Student: A tryptophan juts from a helix in the middle of this site on thiamine kinase from Enterobacteriaceae. What does an antibody Fv make of it?

The target sequence is: MLGDGDIALELAAVWVEDERQRRQLANAYAARARIDARLLWRQIRLWQPWVIMLKAGWFEYRWRQTGEQQFIRLADETWRQLR

The starting Fv is: VH: QVQLQESGPGLVKPSETLSLTCTVSGGSISNIDYSWGWIRQPPGKGLEWIGSIYSNGAASYNPSLKSRVTISVDTSKNQFSLKMNSMTAADTAVYYCARLAFVVTRGDGLLLSMLVAYWGQGTLVTVSS VL: QSALTQPPSVSGAPGQRVAISCTGSSADFGAGDPVHWYQQLPRTAPKLLIYGNSKRPSGVPDRFSGSQSGTSASLVITGLQPEDEADYFCQSHNLKSDVHVFGTGTKVTVL

The two are predicted to dock like this:
């Protein structure tokens, strides 16, 4: 569904303590905006892989700039969040 | 519900080393979605980022302080620490530990950034003879 | 070393609008790196107020708003309240270097 990509991305990327908090934020927003909460959540879930890839790519970039193996290990751990 | 608590001495003599510890409760230091930072504020002045670390030891430092700063993490105690060598009166400040988090915003494409999501209460460190 | 430039102070009466600028170099804001804002009430730790240029965390009133254009960002407080009397700091994160830079800080006084 076109038109809701920006809010779903924002909610996919916002920091939370755990995923239950993200879902609570999404439900609260959907109630105030009077939009379908399940559709919003699906759009959030579609964005989450892209957010993970941005983080992993950035850790790989930091590894290339610094030579520090800890960054490539962070990238690998971040890629695993896709599962 | 995460809480950050600084601990360490409030008084340090010139040329000595500052050692501070931050204890994390209500969350795991090992979560790779976060980095853990130290920020200071001289009395009546602004904020200065000192450095940040991930639980696996990956760290970044303020270039102006890098030569005398080491940040470390102890995941078994859920703690991270700051050591700053060669303290002078100019280093007198409130020292905050912090949790940094990722955000993504839309601009020309997707923009990744890190911000300071949570701050400890801060601890005053005075450098005096 | 570098700091983002903010005015040292601004003031307004209750109900008025105040604006705080945050200016950096192209190195500080990079290729559109977002700006974050923090509020520091007297004798307390800072807290996140605005992130990603314009986003409000839960619990932040909508009278706080932010924007960014080029190497300048702005925080606006409308409907100024006595409890808004605090220091306000902007912050940038250079993604490539992983360096964080704070602004010089602005004291908001409510008359």
């Amino acid at each position: 569904m076109l038109g809701d990509g920006d809010i779903a991305l924002e909610l996919a990327a916002v920091w939370v303590e755990d995923e239950r908090q993200r879902r609570q934020l999404a439900n609260a927003y959907a109630a105030r905006a009077r939009i379908d909460a399940r559709l919003l959540w699906r759009q959030i879930r579609l964005w989450q892989p892209w957010v993970i890839m941005l983080k992993a790519g950035w850790f790989e970039y930091r590894w290339r700039q610094t030579g520090e193996q800890q960054f490539i290990r962070l990238a690998d751990e971040t890629w695993r969040q896709l599962r | 519900q995460v809480q950050l608590q600084e601990s360490g001495p409030g008084l340090v003599k010139p040329s000595e080393t500052l050692s501070l510890t931050c204890t994390v409760s209500g969350g795991s230091i090992s979560n790779i979605d976060y980095s853990w930072g130290w920020i200071r504020q001289p009395p009546g002045k602004g904020l200065e980022w000192i450095g940040s670390i991930y639980s696996n030891g990956a760290a970044s430092y303020n270039p102006s302080l890098k030569s005398r700063v080491t940040i470390s993490v102890d995941t078994s105690k859920n703690q991270f620490s700051l050591k700053m060598n060669s303290m002078t009166a100019a280093d007198t400040a409130v020292y905050y530990c912090a949790r940094l988090a990722f955000v993504v915003t839309r601009g020309d494409g997707l923009l990744l950034s890190m911000l300071v999501a949570y701050w400890g209460q801060g601890t005053l460190v005075t450098v005096s003879s | 070393q570098s700091a983002l430039t903010q005015p040292p102070s601004v003031s307004g009466a209750p109900g008025q609008r105040v604006a705080i600028s945050c200016t950096g170099s192209s190195a500080d804001f990079g290729a559109g790196d977002p700006v974050h804002w923090y509020q520091q009430l007297p004798r307390t730790a800072p807290k996140l107020l605005i992130y990603g240029n314009s986003k409000r965390p839960s619990g932040v009133p909508d009278r706080f708003s932010g924007s960014q254009s080029g190497t300048s960002a702005s925080l606006v407080i409308t409907g100024l309240q006595p409890e808004d009397e605090a220091d306000y700091f902007c912050q940038s994160h250079n993604l490539k270097s992983d360096v964080h830079v704070f602004g010089t800080g602005t004291k908001v006084t409510v008359l």

Tutor: That is target Trp58, surrounded by the third CDR loops of the heavy chain (HC) and light chain (LC). Antibody residues carry those labels and are numbered sequentially along each chain. All the structures and binding outcomes we discuss are computed, not measured.

Student: What does the first candidate, LC Pro57Ser/Ser97Gln, do?

Tutor: It is predicted to be neutral, so the start remains the running best. LC position 57 makes no lasting contact either way, and LC Gln97 only grazes target Arg62, as serine does, and Gln65. Nearby LC Asp98 gains a salt bridge to Arg62, without evident benefit.

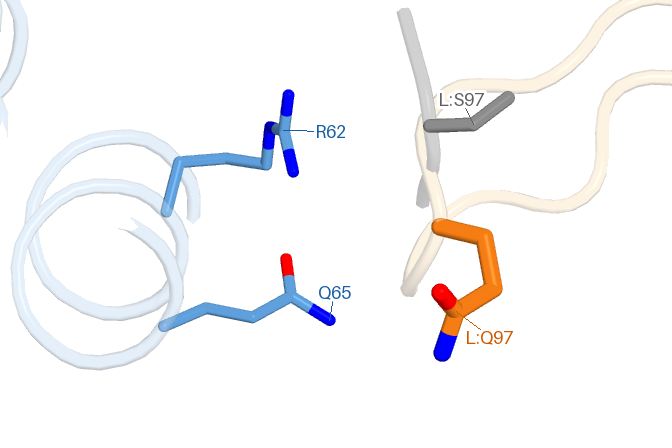
LC Ser97Gln beside target Arg62 and Gln65, with the old side chain gray, the new one orange and target residues blue. In every panel, a dashed line is a polar contact in that particular model; some don't hold up in repeat predictions, and the text doesn't count them.

Student: And HC Asp33Leu with LC Tyr51Val?

Tutor: Predicted affinity falls. HC Asp33 forms a salt bridge with target Lys55 and a hydrogen bond with Gln81; leucine can make neither and leans on target Trp15. LC Val51 loses tyrosine's faint contact with target Val14 and Trp15. Losing the polar bonds may hurt, but either substitution could be responsible.

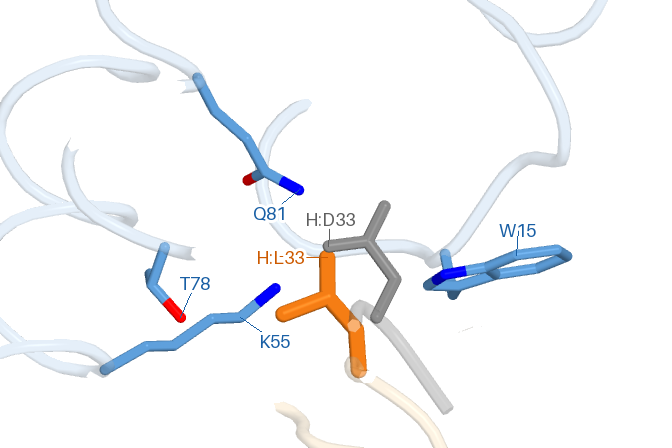
HC Asp33Leu with target Trp15, Lys55, Thr78 and Gln81.

Student: How about HC Asn56Thr/Val104Phe?

Tutor: Computed binding goes down. HC Thr56 keeps asparagine's hydrogen bond to the target Gln70 backbone. HC Phe104 sits where valine does, against target Ala13, Val51 and Leu54, and also reaches Lys55. The ring may be too bulky for that hydrophobic patch, though its effect is not isolated.

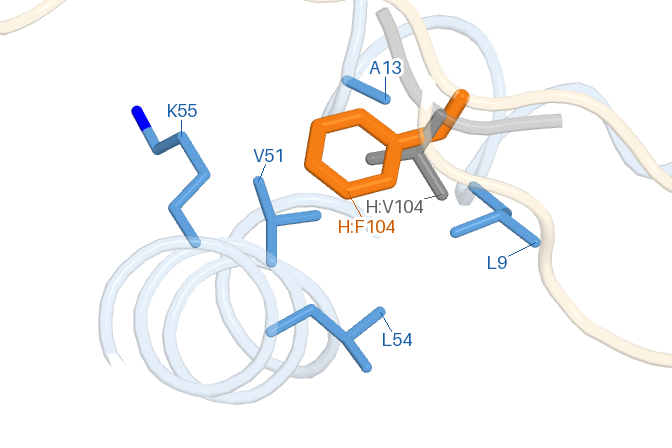
HC Val104Phe among target Leu9, Ala13, Val51, Leu54 and Lys55.

Student: What happens with LC Ala31Pro?

Tutor: Predicted affinity holds steady. Neither residue at this CDR-L1 position engages the target.

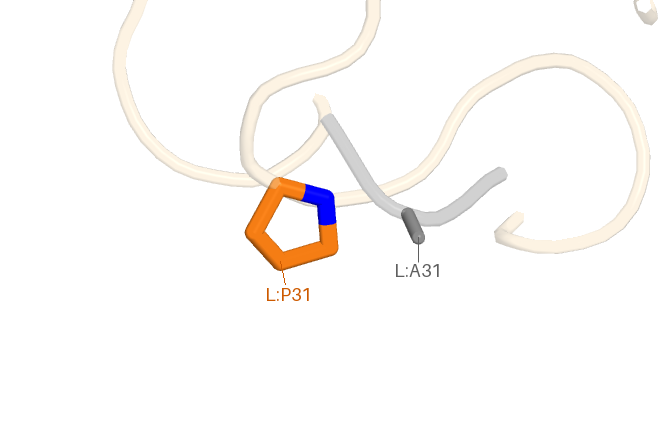
LC Ala31Pro, with the old binder laid onto the new pose and no target residue close enough to draw.

Student: And HC Ala58His with LC Tyr51Met?

Tutor: That is predicted to be strongly deleterious. HC Ala58 nestles against target Gln70 and Phe71. Histidine keeps Phe71 and hydrogen-bonds to Glu68, but HC Ser60 loses its bond to target Arg62. LC Met51 makes fuller contact with target Val14 and Trp15. New contacts evidently guarantee nothing: histidine may crowd CDR-H2, or the LC tyrosine may be missed.

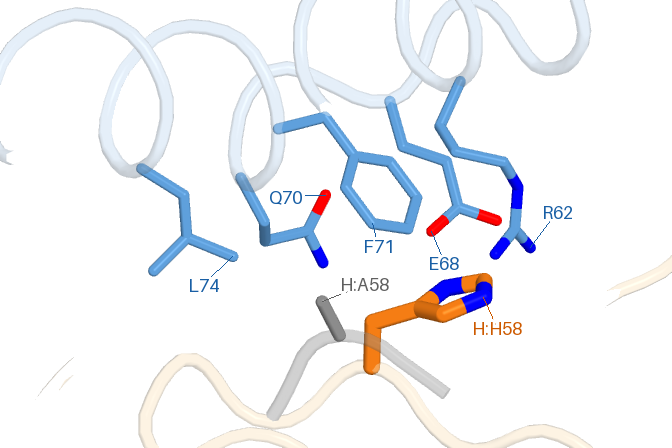
HC Ala58His with target Arg62, Glu68, Gln70, Phe71 and Leu74.

Student: What about LC Pro57Arg/Ser97Leu?

Tutor: Computed binding is about the same. LC Arg57 reaches target Trp15, which proline does not, while LC Leu97 still just brushes target Arg62. The LC Asp98 salt bridge to Arg62 reappears, again without reward.

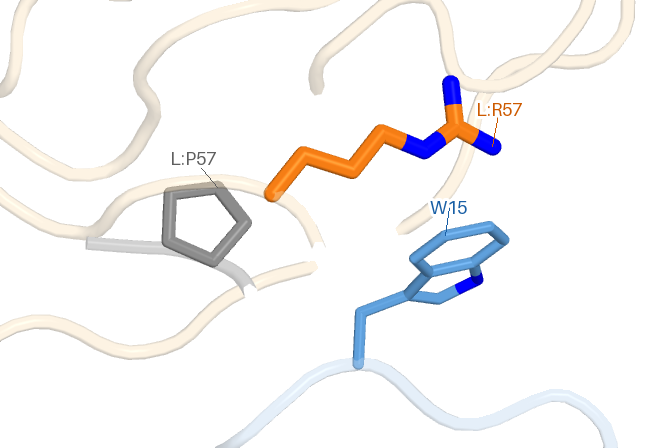
LC Pro57Arg beside target Trp15.

Student: What does HC Asp33Asn do alone?

Tutor: It is predicted to be neutral. A hydrogen bond to target Lys55 replaces the salt bridge, and the Gln81 bond disappears. This suggests the charge is dispensable when a polar partner for the lysine remains.

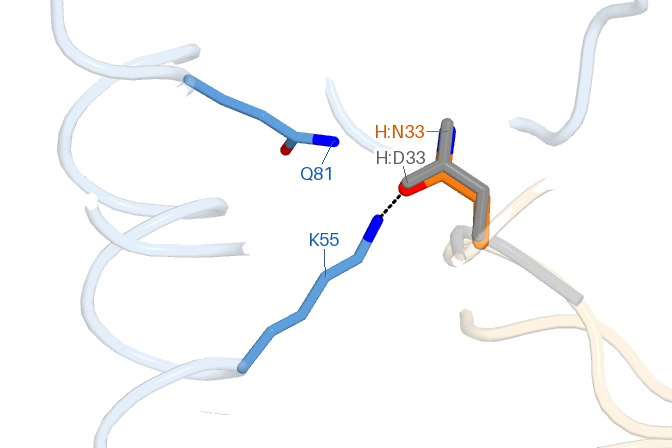
HC Asp33Asn with target Lys55 and Gln81.

Student: And LC Ser97Asp?

Tutor: The modelled interaction is essentially unchanged. Aspartate trades a glancing contact with target Arg62 for a hydrogen bond to Gln65, perhaps worth little because water competes at the interface's edge.

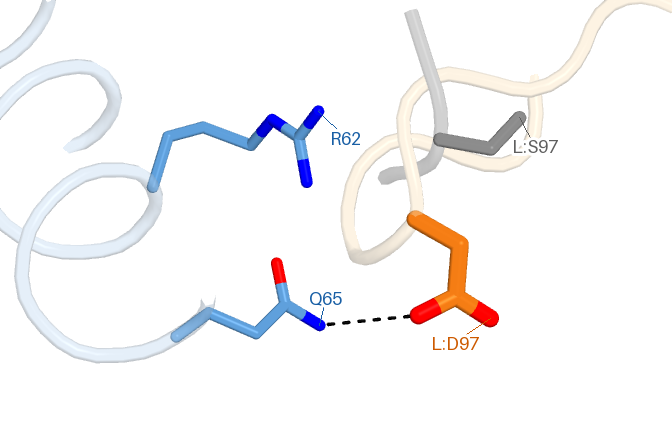
LC Ser97Asp near target Arg62 and Gln65.

Student: How does HC Leu112Tyr/Leu115Trp fare?

Tutor: It is expected to reduce affinity. HC Leu112 lies against target Lys55 and Trp58, and tyrosine loses both. HC Trp115, unlike the leucine it replaces, meets target Trp58 and Phe59, while HC Phe102 loses them and the pose shifts. The larger rings seem to disturb how CDR-H3 sits.

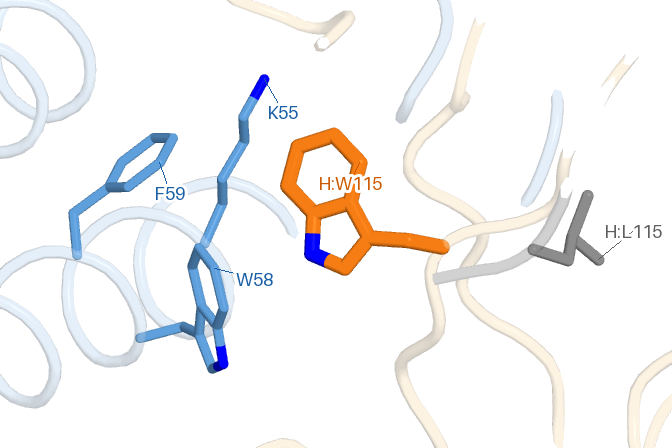
HC Leu115Trp with target Lys55, Trp58 and Phe59, the old binder laid onto the new pose.

Student: And HC Arg106Met with LC Ser97Leu?

Tutor: Predicted affinity stays level. HC position 106 exchanges a salt bridge with target Asp6 for nonpolar contact with Trp47, possibly an even trade. LC Leu97, like serine, only skims target Arg62.

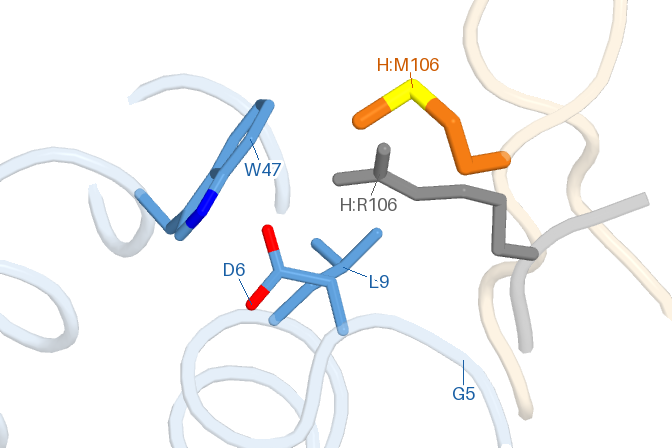
HC Arg106Met with target Gly5, Asp6, Leu9 and Trp47.

Student: What about LC Asp98Val?

Tutor: It is predicted to be neutral, so the running best is still the start. Valine rests against target Trp58 and Arg62 just as aspartate does, suggesting that this contact needs no charge.

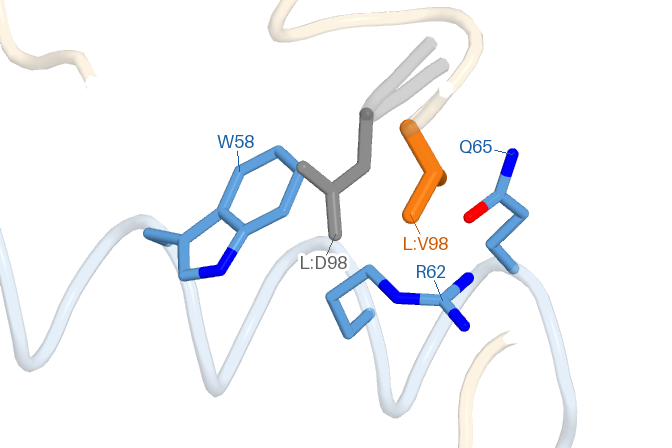
LC Asp98Val with target Trp58, Arg62 and Gln65.

Student: And HC Asn56Leu/Arg99Trp?

Tutor: Predicted affinity rises, and this becomes the running best. HC Leu56 gives up the hydrogen bond to target Gln70 and lies along Arg73 and Leu74. HC Trp99 loses the salt bridge to target Glu17 and finds no stable partner. HC Tyr54 gains contact with target Trp58 and Phe71, which may help, but the contacts do not clearly explain the gain.

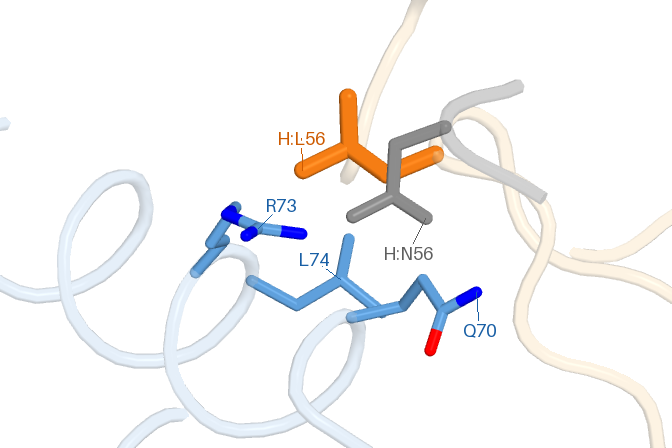
HC Asn56Leu with target Gln70, Arg73 and Leu74.

Student: What does the reversal, HC Leu56Asn, do?

Tutor: Computed binding goes up, giving a new running best. HC Asn56 leaves target Arg73, keeps Leu74 and regains the Gln70 backbone hydrogen bond, so a small amide seems to suit this spot better than leucine. Only HC Arg99Trp now differs from the start, so that substitution is itself predicted to be beneficial, for reasons the contacts leave unclear.

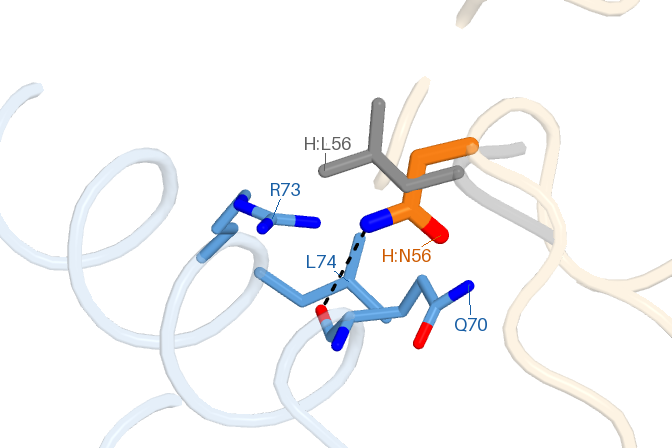
HC Leu56Asn with target Gln70, Arg73 and Leu74.

Student: How about HC Tyr34Phe/Trp99Arg/Leu111Arg?

Tutor: The modelled interaction gets stronger, and all three are carried forward. HC Tyr34 hydrogen-bonds to the target Val16 backbone, whereas phenylalanine, lacking the hydroxyl, settles against Trp15. HC Arg99 restores the salt bridge to target Glu17, which tryptophan scarcely reaches. HC position 111 has no persistent contact before or after. Aromatic packing and charge pairing are plausible contributors, but no single substitution can take the credit.

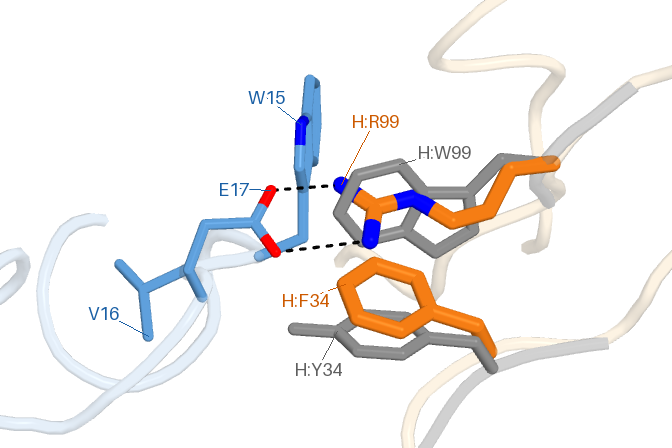
HC Tyr34Phe/Trp99Arg with target Trp15, Val16 and Glu17.

Student: And LC Ser54Gly?

Tutor: Computed binding hardly moves, so the running best stands. This CDR-L2 position has no regular target partner, with or without a side chain.

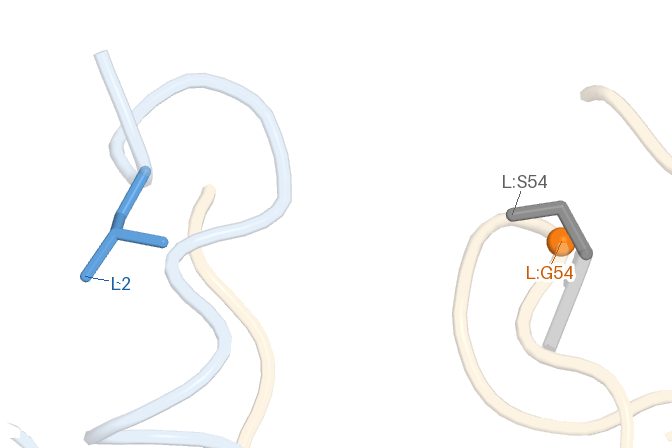
LC Ser54Gly with target Leu2.

Student: What does LC Lys96Arg do?

Tutor: It is predicted to be neutral and is not kept. Both long, positive side chains lie against target Tyr61, and an added hydrogen bond from the LC Arg96 backbone to target Gln65 makes no apparent difference.

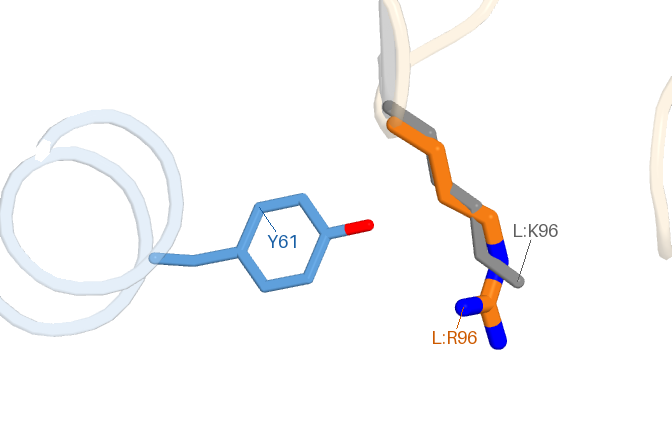
LC Lys96Arg beside target Tyr61.

Student: Which candidate is best overall?

Tutor: The one from the triple substitution. With HC Arg99 restored, it differs from the start only by HC Tyr34Phe/Leu111Arg, yet its predicted affinity is far higher, and its interface is modelled with confidence.

Its sequence is: VH: QVQLQESGPGLVKPSETLSLTCTVSGGSISNIDFSWGWIRQPPGKGLEWIGSIYSNGAASYNPSLKSRVTISVDTSKNQFSLKMNSMTAADTAVYYCARLAFVVTRGDGLRLSMLVAYWGQGTLVTVSS VL: QSALTQPPSVSGAPGQRVAISCTGSSADFGAGDPVHWYQQLPRTAPKLLIYGNSKRPSGVPDRFSGSQSGTSASLVITGLQPEDEADYFCQSHNLKSDVHVFGTGTKVTVL

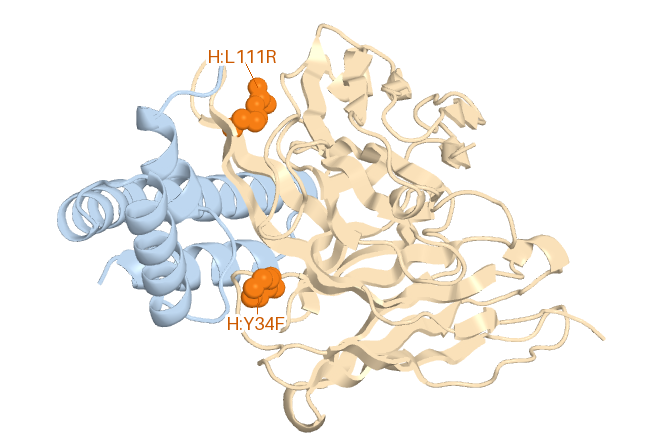
The final complex, with the target pale blue, the binder pale orange and side chains that differ from the start as orange spheres.

Student: So what does this target want from a binder?

Tutor: The predictions favor hydrophobic cover for two target tryptophans. Trp58 is held by HC Phe102, Leu112 and Met114 with LC Leu95. Trp15 is enclosed by HC Phe34, Ala101, Val103, Leu115, Ala117 and Tyr118 with LC Leu48 and Tyr51. HC Phe34 is favored together with HC Arg111, whose share is unresolved. Aliphatic HC Ile32 and Val104 cover the helical patches around target Leu74 and Leu54.

Around that core, they favor asparagine at HC 56 for the target Gln70 backbone, and aspartate or asparagine at HC 33 for target Lys55. HC Arg99 pairs with target Glu17 in the best design, although tryptophan does better there in the starting background.

They disfavor candidates with bulky rings at HC 58, 104, or 112 and 115, and those replacing LC Tyr51, though each warning comes from paired substitutions. Extra polar bonds around LC 96 to 98 leave predicted affinity about where it is.